The target is dihydroneopterin aldolase from Anaplasma platys: MPFYCKCSLILESFVIFHLKIEDLIVNMDIGVYNWERVLKQKVIVCLDVSYIYKNGEFVDYEAARNKVAGLLTSKKYDLLESAATDVVHFLKKEYEGVVTKCCVKLHKHRCSFGDYKAFCVATEWAAMP

The starting design is a 63-residue minibinder: SKERLKRIVQQAFTDRMNYLDDRLDAEEAASGGKGVSDSYIENHKRAQPITIDTAVALMEAIQ

The predicted pose of the binder on its target:
Amino acid sequence: MPFYCKCSLILESFVIFHLKIEDLIVNMDIGVYNWERVLKQKVIVCLDVSYIYKNGEFVDYEAARNKVAGLLTSKKYDLLESAATDVVHFLKKEYEGVVTKCCVKLHKHRCSFGDYKAFCVATEWAAMP
Amino acid sequence: SKERLKRIVQQAFTDRMNYLDDRLDAEEAASGGKGVSDSYIENHKRAQPITIDTAVALMEAIQ
């Protein structure tokens, strides 16, 4: 790492916090099978959000949790990837200038009794330094 | 109302999913991770008060 880059970072110090929301349960419309279009399924949401704390600005975990749940229940999704992308996009926009990274994992409810195998998707976004 | 009936059907289906997952998790834990027999799975499916096909049929009839 160049010497002046190290000194520059020291002069502009800031505090980064990591907010983790684990096992947020959402009953949502997800999938392409006929029964999946008619019946809601339990999806477990895990969020890992990194943000800069300054000027009293922060990520309120209750508000973030409720807004993500509201987003996922407001739409019908064919793919978990589409739902995960919407969540990442929403968090980036909702907390613009505050969030530096967000990771989203969605896990479908396990329905191994002949319906389908449970599976999980994960995605992340990070601001360029 | 239609919305109340839909919620009742949805809750019954959700309860089925949770029950089956809970029974599967319990049996896998009791077996030390060896898995769950097909007969165990089928017995618990038959014991459920609502099937997926029935829940779908009810939802479609309410709409």

The site combines a hydrophobic patch on the target, W35 and L39, with nearby K40 and a stretch running from H109 through R110 to F113. The binder meets it with two helices. Every structure and binding effect here is computed, a judgement drawn from a predicted interface, and none is measured. Each mutant is compared with the parent sequence, the best design up to that point.

Q: Briefly, what do Q10E and F13I do to predicted binding?

A: They impair it severely. On the binder's first helix, Q10 hydrogen-bonds to the backbone of target K40, while F13 rests on target W35 and L39. Glutamate has no amide to donate a hydrogen bond, and isoleucine offers less surface than the ring. Either could matter, but the mutant has no reliable placement to inspect.

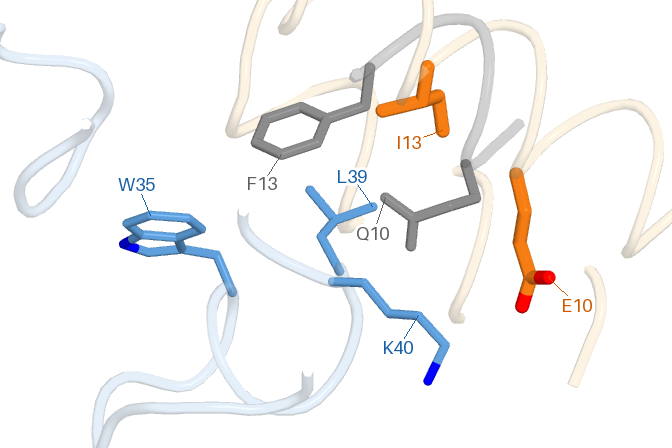
Q10E and F13I near target W35, L39 and K40, with old side chains gray, new ones orange and target residues blue. In every panel, a dashed line is a polar contact in that particular model; the text goes by what most predictions agree on, which may be fewer bonds.

Q: What is the expected affinity change for L24M with K45V?

A: A large decrease. L24, on the first helix, lies against target R110 and F113; K45, on the second, touches F113 and hydrogen-bonds to its backbone. Methionine stays hydrophobic, but valine is short and has no side-chain donor. With no credible complex, the blame cannot be divided.

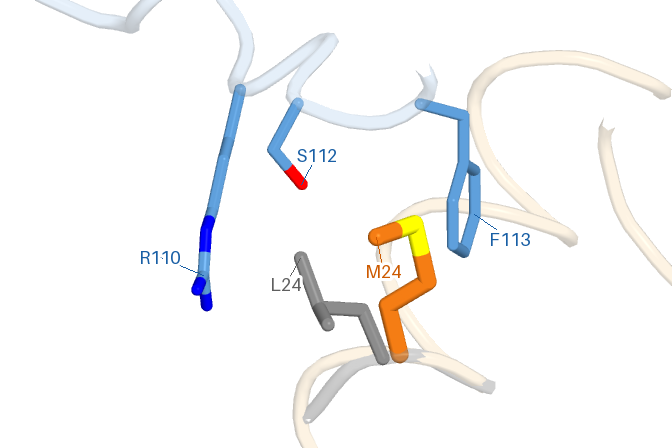
L24M overlaid on the parent pose, beside target R110 and F113.

Q: Are Q10N and L24Q predicted to be deleterious?

A: Yes, strongly, and the binder's position becomes uncertain. Asparagine keeps the amide but may fall short of the target's K40 backbone. Glutamine brings a polar group to where leucine covered target F113.

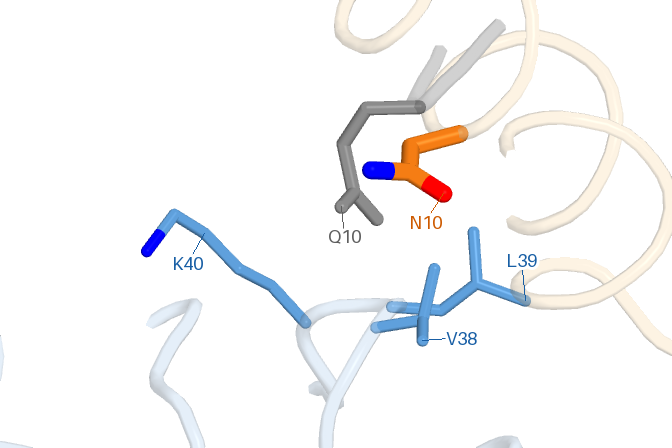
Q10N overlaid on the parent pose, near target L39 and K40.

Q: Do N18R and D21N help or harm modelled binding?

A: They harm it greatly, leaving no dependable pose. Midway along the first helix, N18 hydrogen-bonds to target H109 and D21 to the backbone of target R110. Adding a positive charge and removing a negative one may suit this basic neighbourhood poorly.

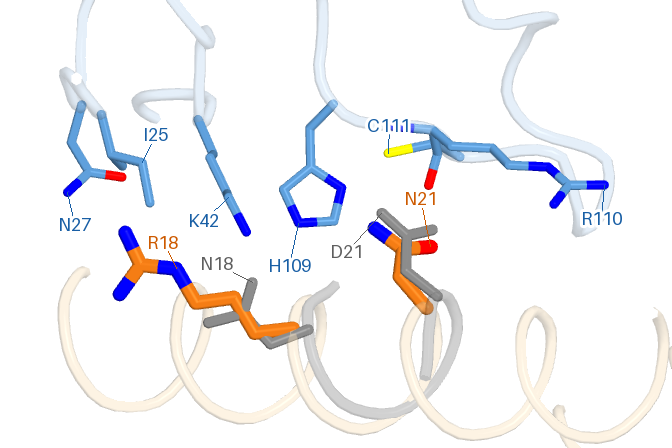
N18R and D21N overlaid on the parent pose, near target H109 and R110.

Q: What about D21K and D25W, in brief?

A: Predicted binding is badly impaired. D25, a turn beyond D21, forms a salt bridge with target R110. Tryptophan cannot make that bridge, and lysine at 21 would set like charges close together. This remains inference, since the mutant finds no convincing position.

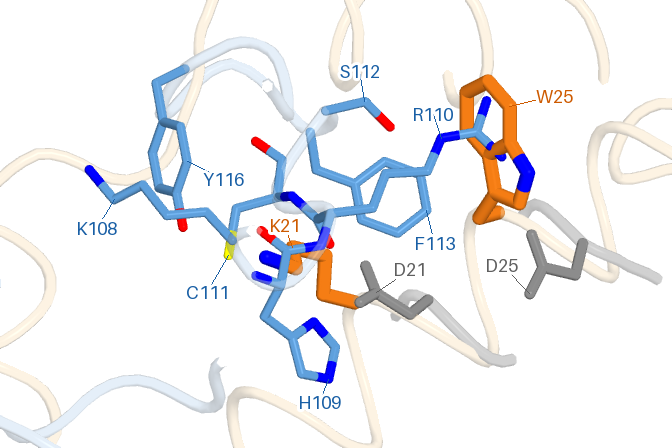
D21K and D25W overlaid on the parent pose, around target H109, R110 and F113.

Q: How is affinity expected to change with F13K and L20W?

A: It falls steeply, and the docking is unresolved. Lysine puts a charge where F13 met target W35 and L39. Further along the first helix, tryptophan may be too bulky for L20's place against target F113.

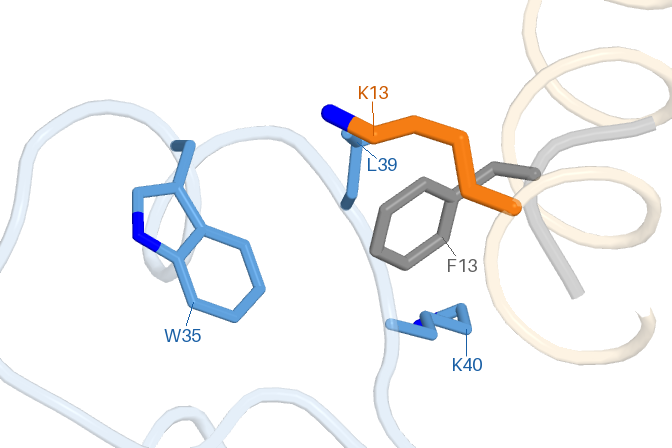
F13K overlaid on the parent pose, facing target W35 and L39.

Q: Is L24G with I41L deleterious in the prediction?

A: Yes, severely. L24 and the second helix's I41 both touch target F113. Leucine at 41 is a modest change of shape, whereas glycine removes a side chain and tends to loosen a helix. No trustworthy pose emerges to separate their effects.

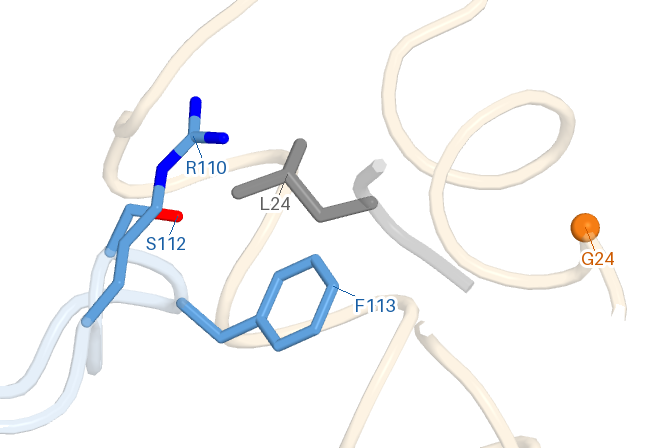
L24G overlaid on the parent pose, by target R110 and F113.

Q: Plainly, is Q10K predicted to help or harm?

A: It harms, by a wide margin, and this replacement alone unsettles the complex. Lysine gives up the amide that bonded to the target's K40 backbone and brings a positive charge near that residue, which this arrangement may not accommodate.

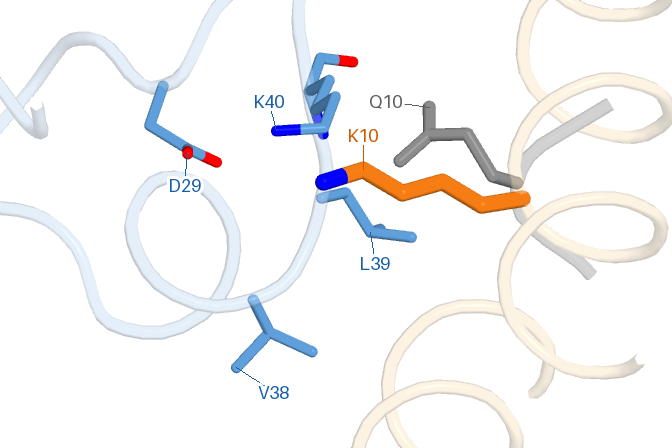
Q10K overlaid on the parent pose, near target D29 and K40.

Q: In short, how does P49K affect computed binding?

A: It improves it, and this mutant becomes the parent sequence. P49, in the second helix, had no lasting target contact; K49 leans on target F113. Lysine offers a long hydrocarbon stem and restores the backbone NH that proline lacks, so both packing and helix shape may contribute.

The binder also shifts. Its T14 now touches target K40 and hydrogen-bonds to that backbone, Q10 switches its bond to the backbone of target V38, and F13 loses its hold on target W35 and L39.

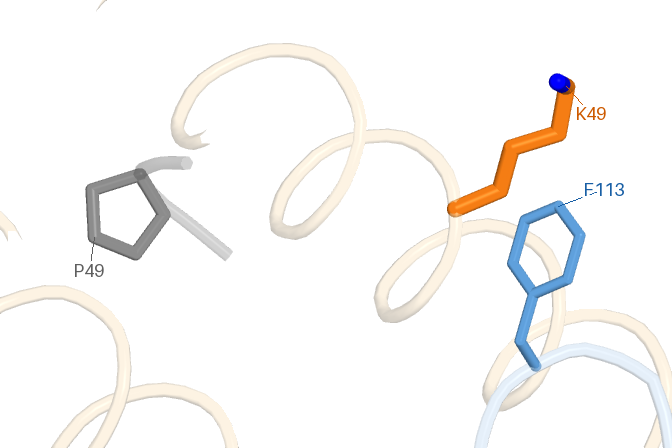
P49K beside target F113, with the earlier binder overlaid on the mutant's pose.

Q: What affinity change is expected from D22Y, L24R and K49H?

A: A large decrease, with no well-defined complex. Tyrosine cannot keep the salt bridge between D22, on the first helix, and target K42. Arginine puts a positive charge where L24 lay against target R110 and Y116, and histidine shortens the reach toward target F113. Any of these could contribute.

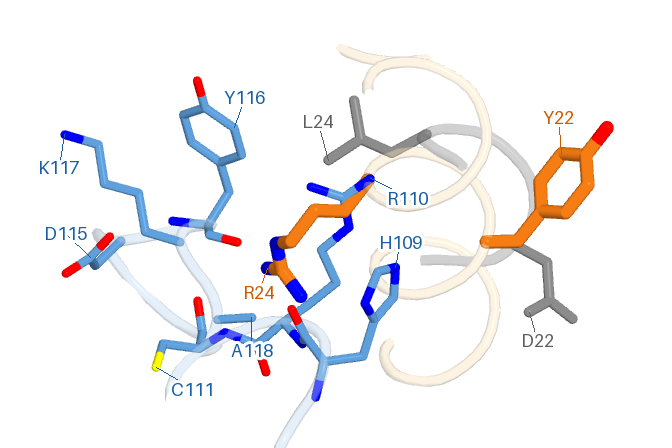
D22Y and L24R overlaid on the parent pose, near target R110 and Y116.

Q: Is K45Y predicted to be deleterious?

A: No, it is about neutral, and the parent sequence stays. K45 now sits against target G114. Tyrosine keeps that contact and adds a hydrogen bond to the G114 backbone, so an extra bond need not bring a gain.

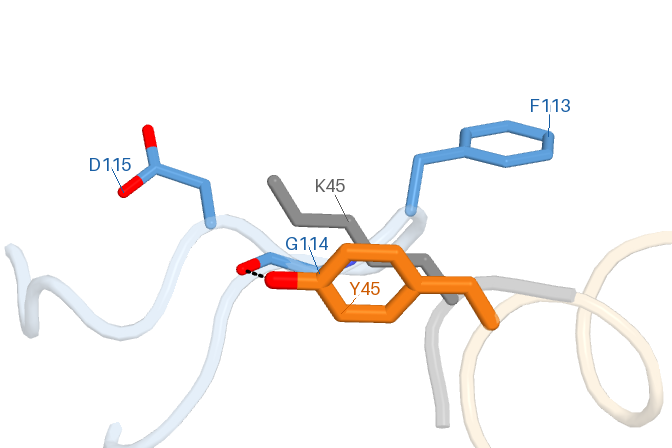
K45Y beside target F113, G114 and D115.

Q: Would Q10F, L24F and K49Y help or harm predicted binding?

A: They harm it greatly. Phenylalanine at 10 cannot hydrogen-bond to the target's V38 backbone. The other rings replace slimmer side chains against target R110, Y116 and F113. Crowding is plausible, though the pose is too uncertain to show it.

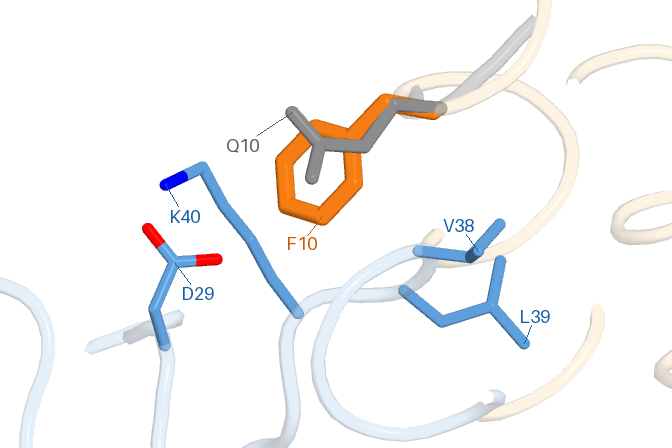
Q10F overlaid on the parent pose, near target V38, L39 and K40.

Q: Briefly, what is the forecast for F13A and D21N?

A: Binding improves in the model, and both pass into the parent sequence. F13 only grazed target L39 after the shift, whereas A13 settles against it; N21 touches target R110 as D21 did. Binder Q10 gains contact with target L39, and A55 with target V38, although Q10's bond to V38 and contacts with target Y116 go.

A small residue at 13 may let the helix sit closer, but neither replacement is tested alone. Notice that D21N also appeared in a poor mutant, with another partner and parent.

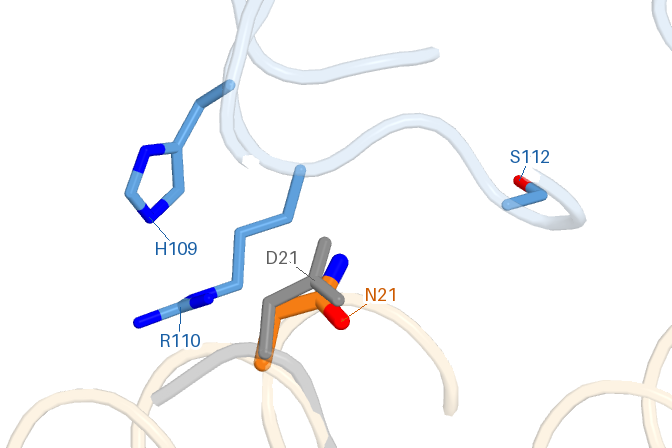
D21N beside target H109, R110 and S112.

Q: What is the expected affinity change for T14S with R23Q?

A: A decrease. Both lie on the first helix. S14 keeps threonine's contact and backbone hydrogen bond with target K40, and position 23 has no regular target partner either way. The binder even gains contacts with target Y116 and G114, so the contacts do not explain the loss.

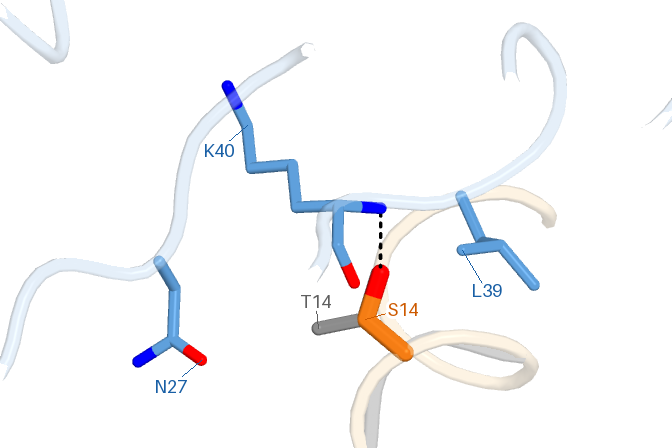
T14S near target N27, L39 and K40.

Q: Are A13M and K49Y deleterious, as modelled?

A: Yes. Methionine, though larger than alanine, only brushes target L39. K49's contact with target F113 was already faint, and tyrosine holds none. The result fits a preference for a small residue at 13, without isolating it.

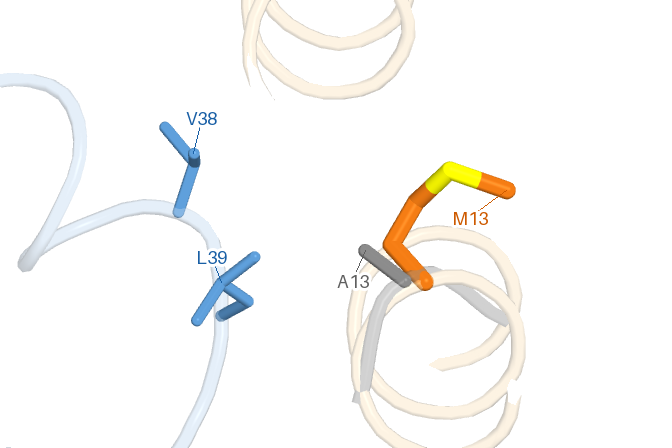
A13M beside target V38 and L39.

Q: Do T14N, N21D and I52T help or harm the predicted interface?

A: They harm it substantially. N14 loses the hydrogen bond to the target's K40 backbone, and D21 scarcely reaches target R110. On the second helix, the smaller, more polar T52 keeps isoleucine's contacts with target W35 and F113 but lets go of L39. Hydrogen bonds from binder Q10 to target D29 and binder N18 to target N27 also vanish, though Q10 regains the V38 backbone. The damage appears widely spread.

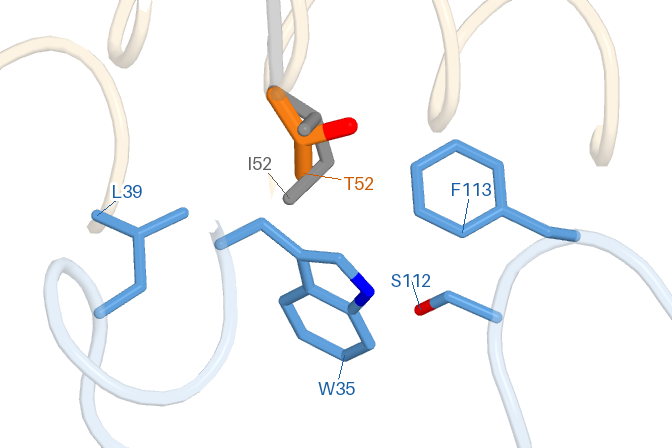
I52T among target W35, L39 and F113.

Q: And Q10K with I41Q?

A: Better, by prediction, and both join the parent sequence. Q10's hydrogen bond to target D29 becomes a salt bridge from K10, which still touches target V38 and L39. Position 41 has no sustained contact before or after, and binder M59 leaves target V38.

Recall that Q10K alone fared very badly in the starting design. The shifted pose may have given lysine an acidic partner, although I41Q could share the credit.

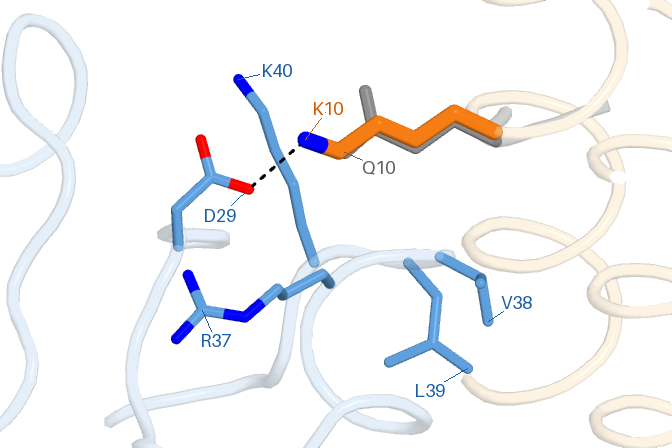
Q10K near target D29, V38, L39 and K40.

Q: What affinity change is expected for E28D, Q48S and I50T?

A: An increase, and the replacements are kept. On the first helix, the shorter D28 retains the salt bridge to target R110 and adds one to target K117. On the second, S48 nestles against target F113 where Q48 only skimmed R110 and S112, while position 50 stays clear of the target. Binder Q41 now hydrogen-bonds to the target's G114 backbone, and K45 pairs with target D115. Better charge pairing is a plausible reason, but no single replacement can claim it.

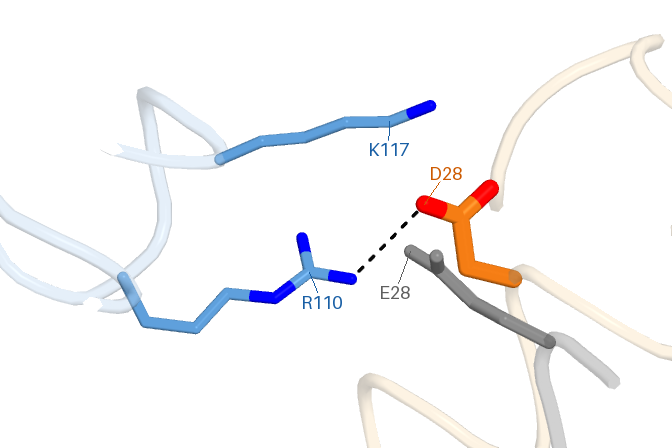
E28D with target R110 and K117.

That mutant is the best overall, with a confidently predicted interface and a computed standing far above the start: SKERLKRIVKQAATDRMNYLNDRLDAEDAASGGKGVSDSYQENHKRASKTTIDTAVALMEAIQ

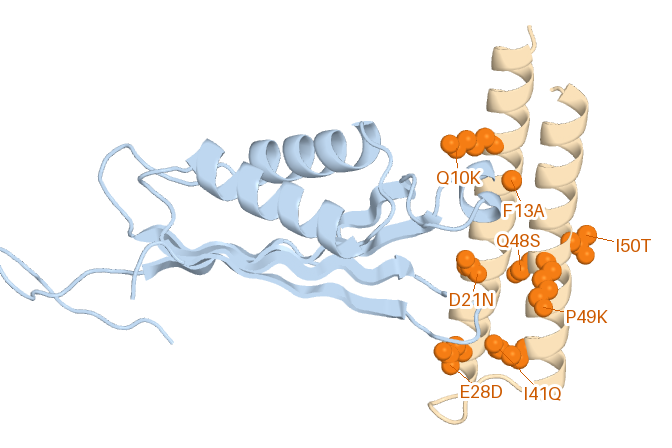
The final complex, target pale blue and binder pale orange, with side chains that differ from the start as orange spheres.

What does this target want? Along the first helix, the predictions favor complementary charges: lysine at 10 for target D29, despite nearby K76, and acids at 22 for target K42, 25 for R110 and 28 for R110 and K117. They keep T14 bonded to the target's K40 backbone, N18 to its N27, and N21 and L24 against its R110.

Hydrophobic M17, I52, A55 and V56 cover the target's W35, V38 and L39 patch, with a small residue apparently suiting position 13. Along the target's loop, the predictions favor S48 and K49 against F113, Q41 at the G114 backbone and K45 opposite D115.

They argue against proline at 49 and, less certainly because the replacements came in groups, against removing the acids at 22 and 25, replacing L24, or adding bulky rings at 10, 20 and 49. These preferences depend on context: the lysine at 10 that ruins the starting prediction belongs to the best one.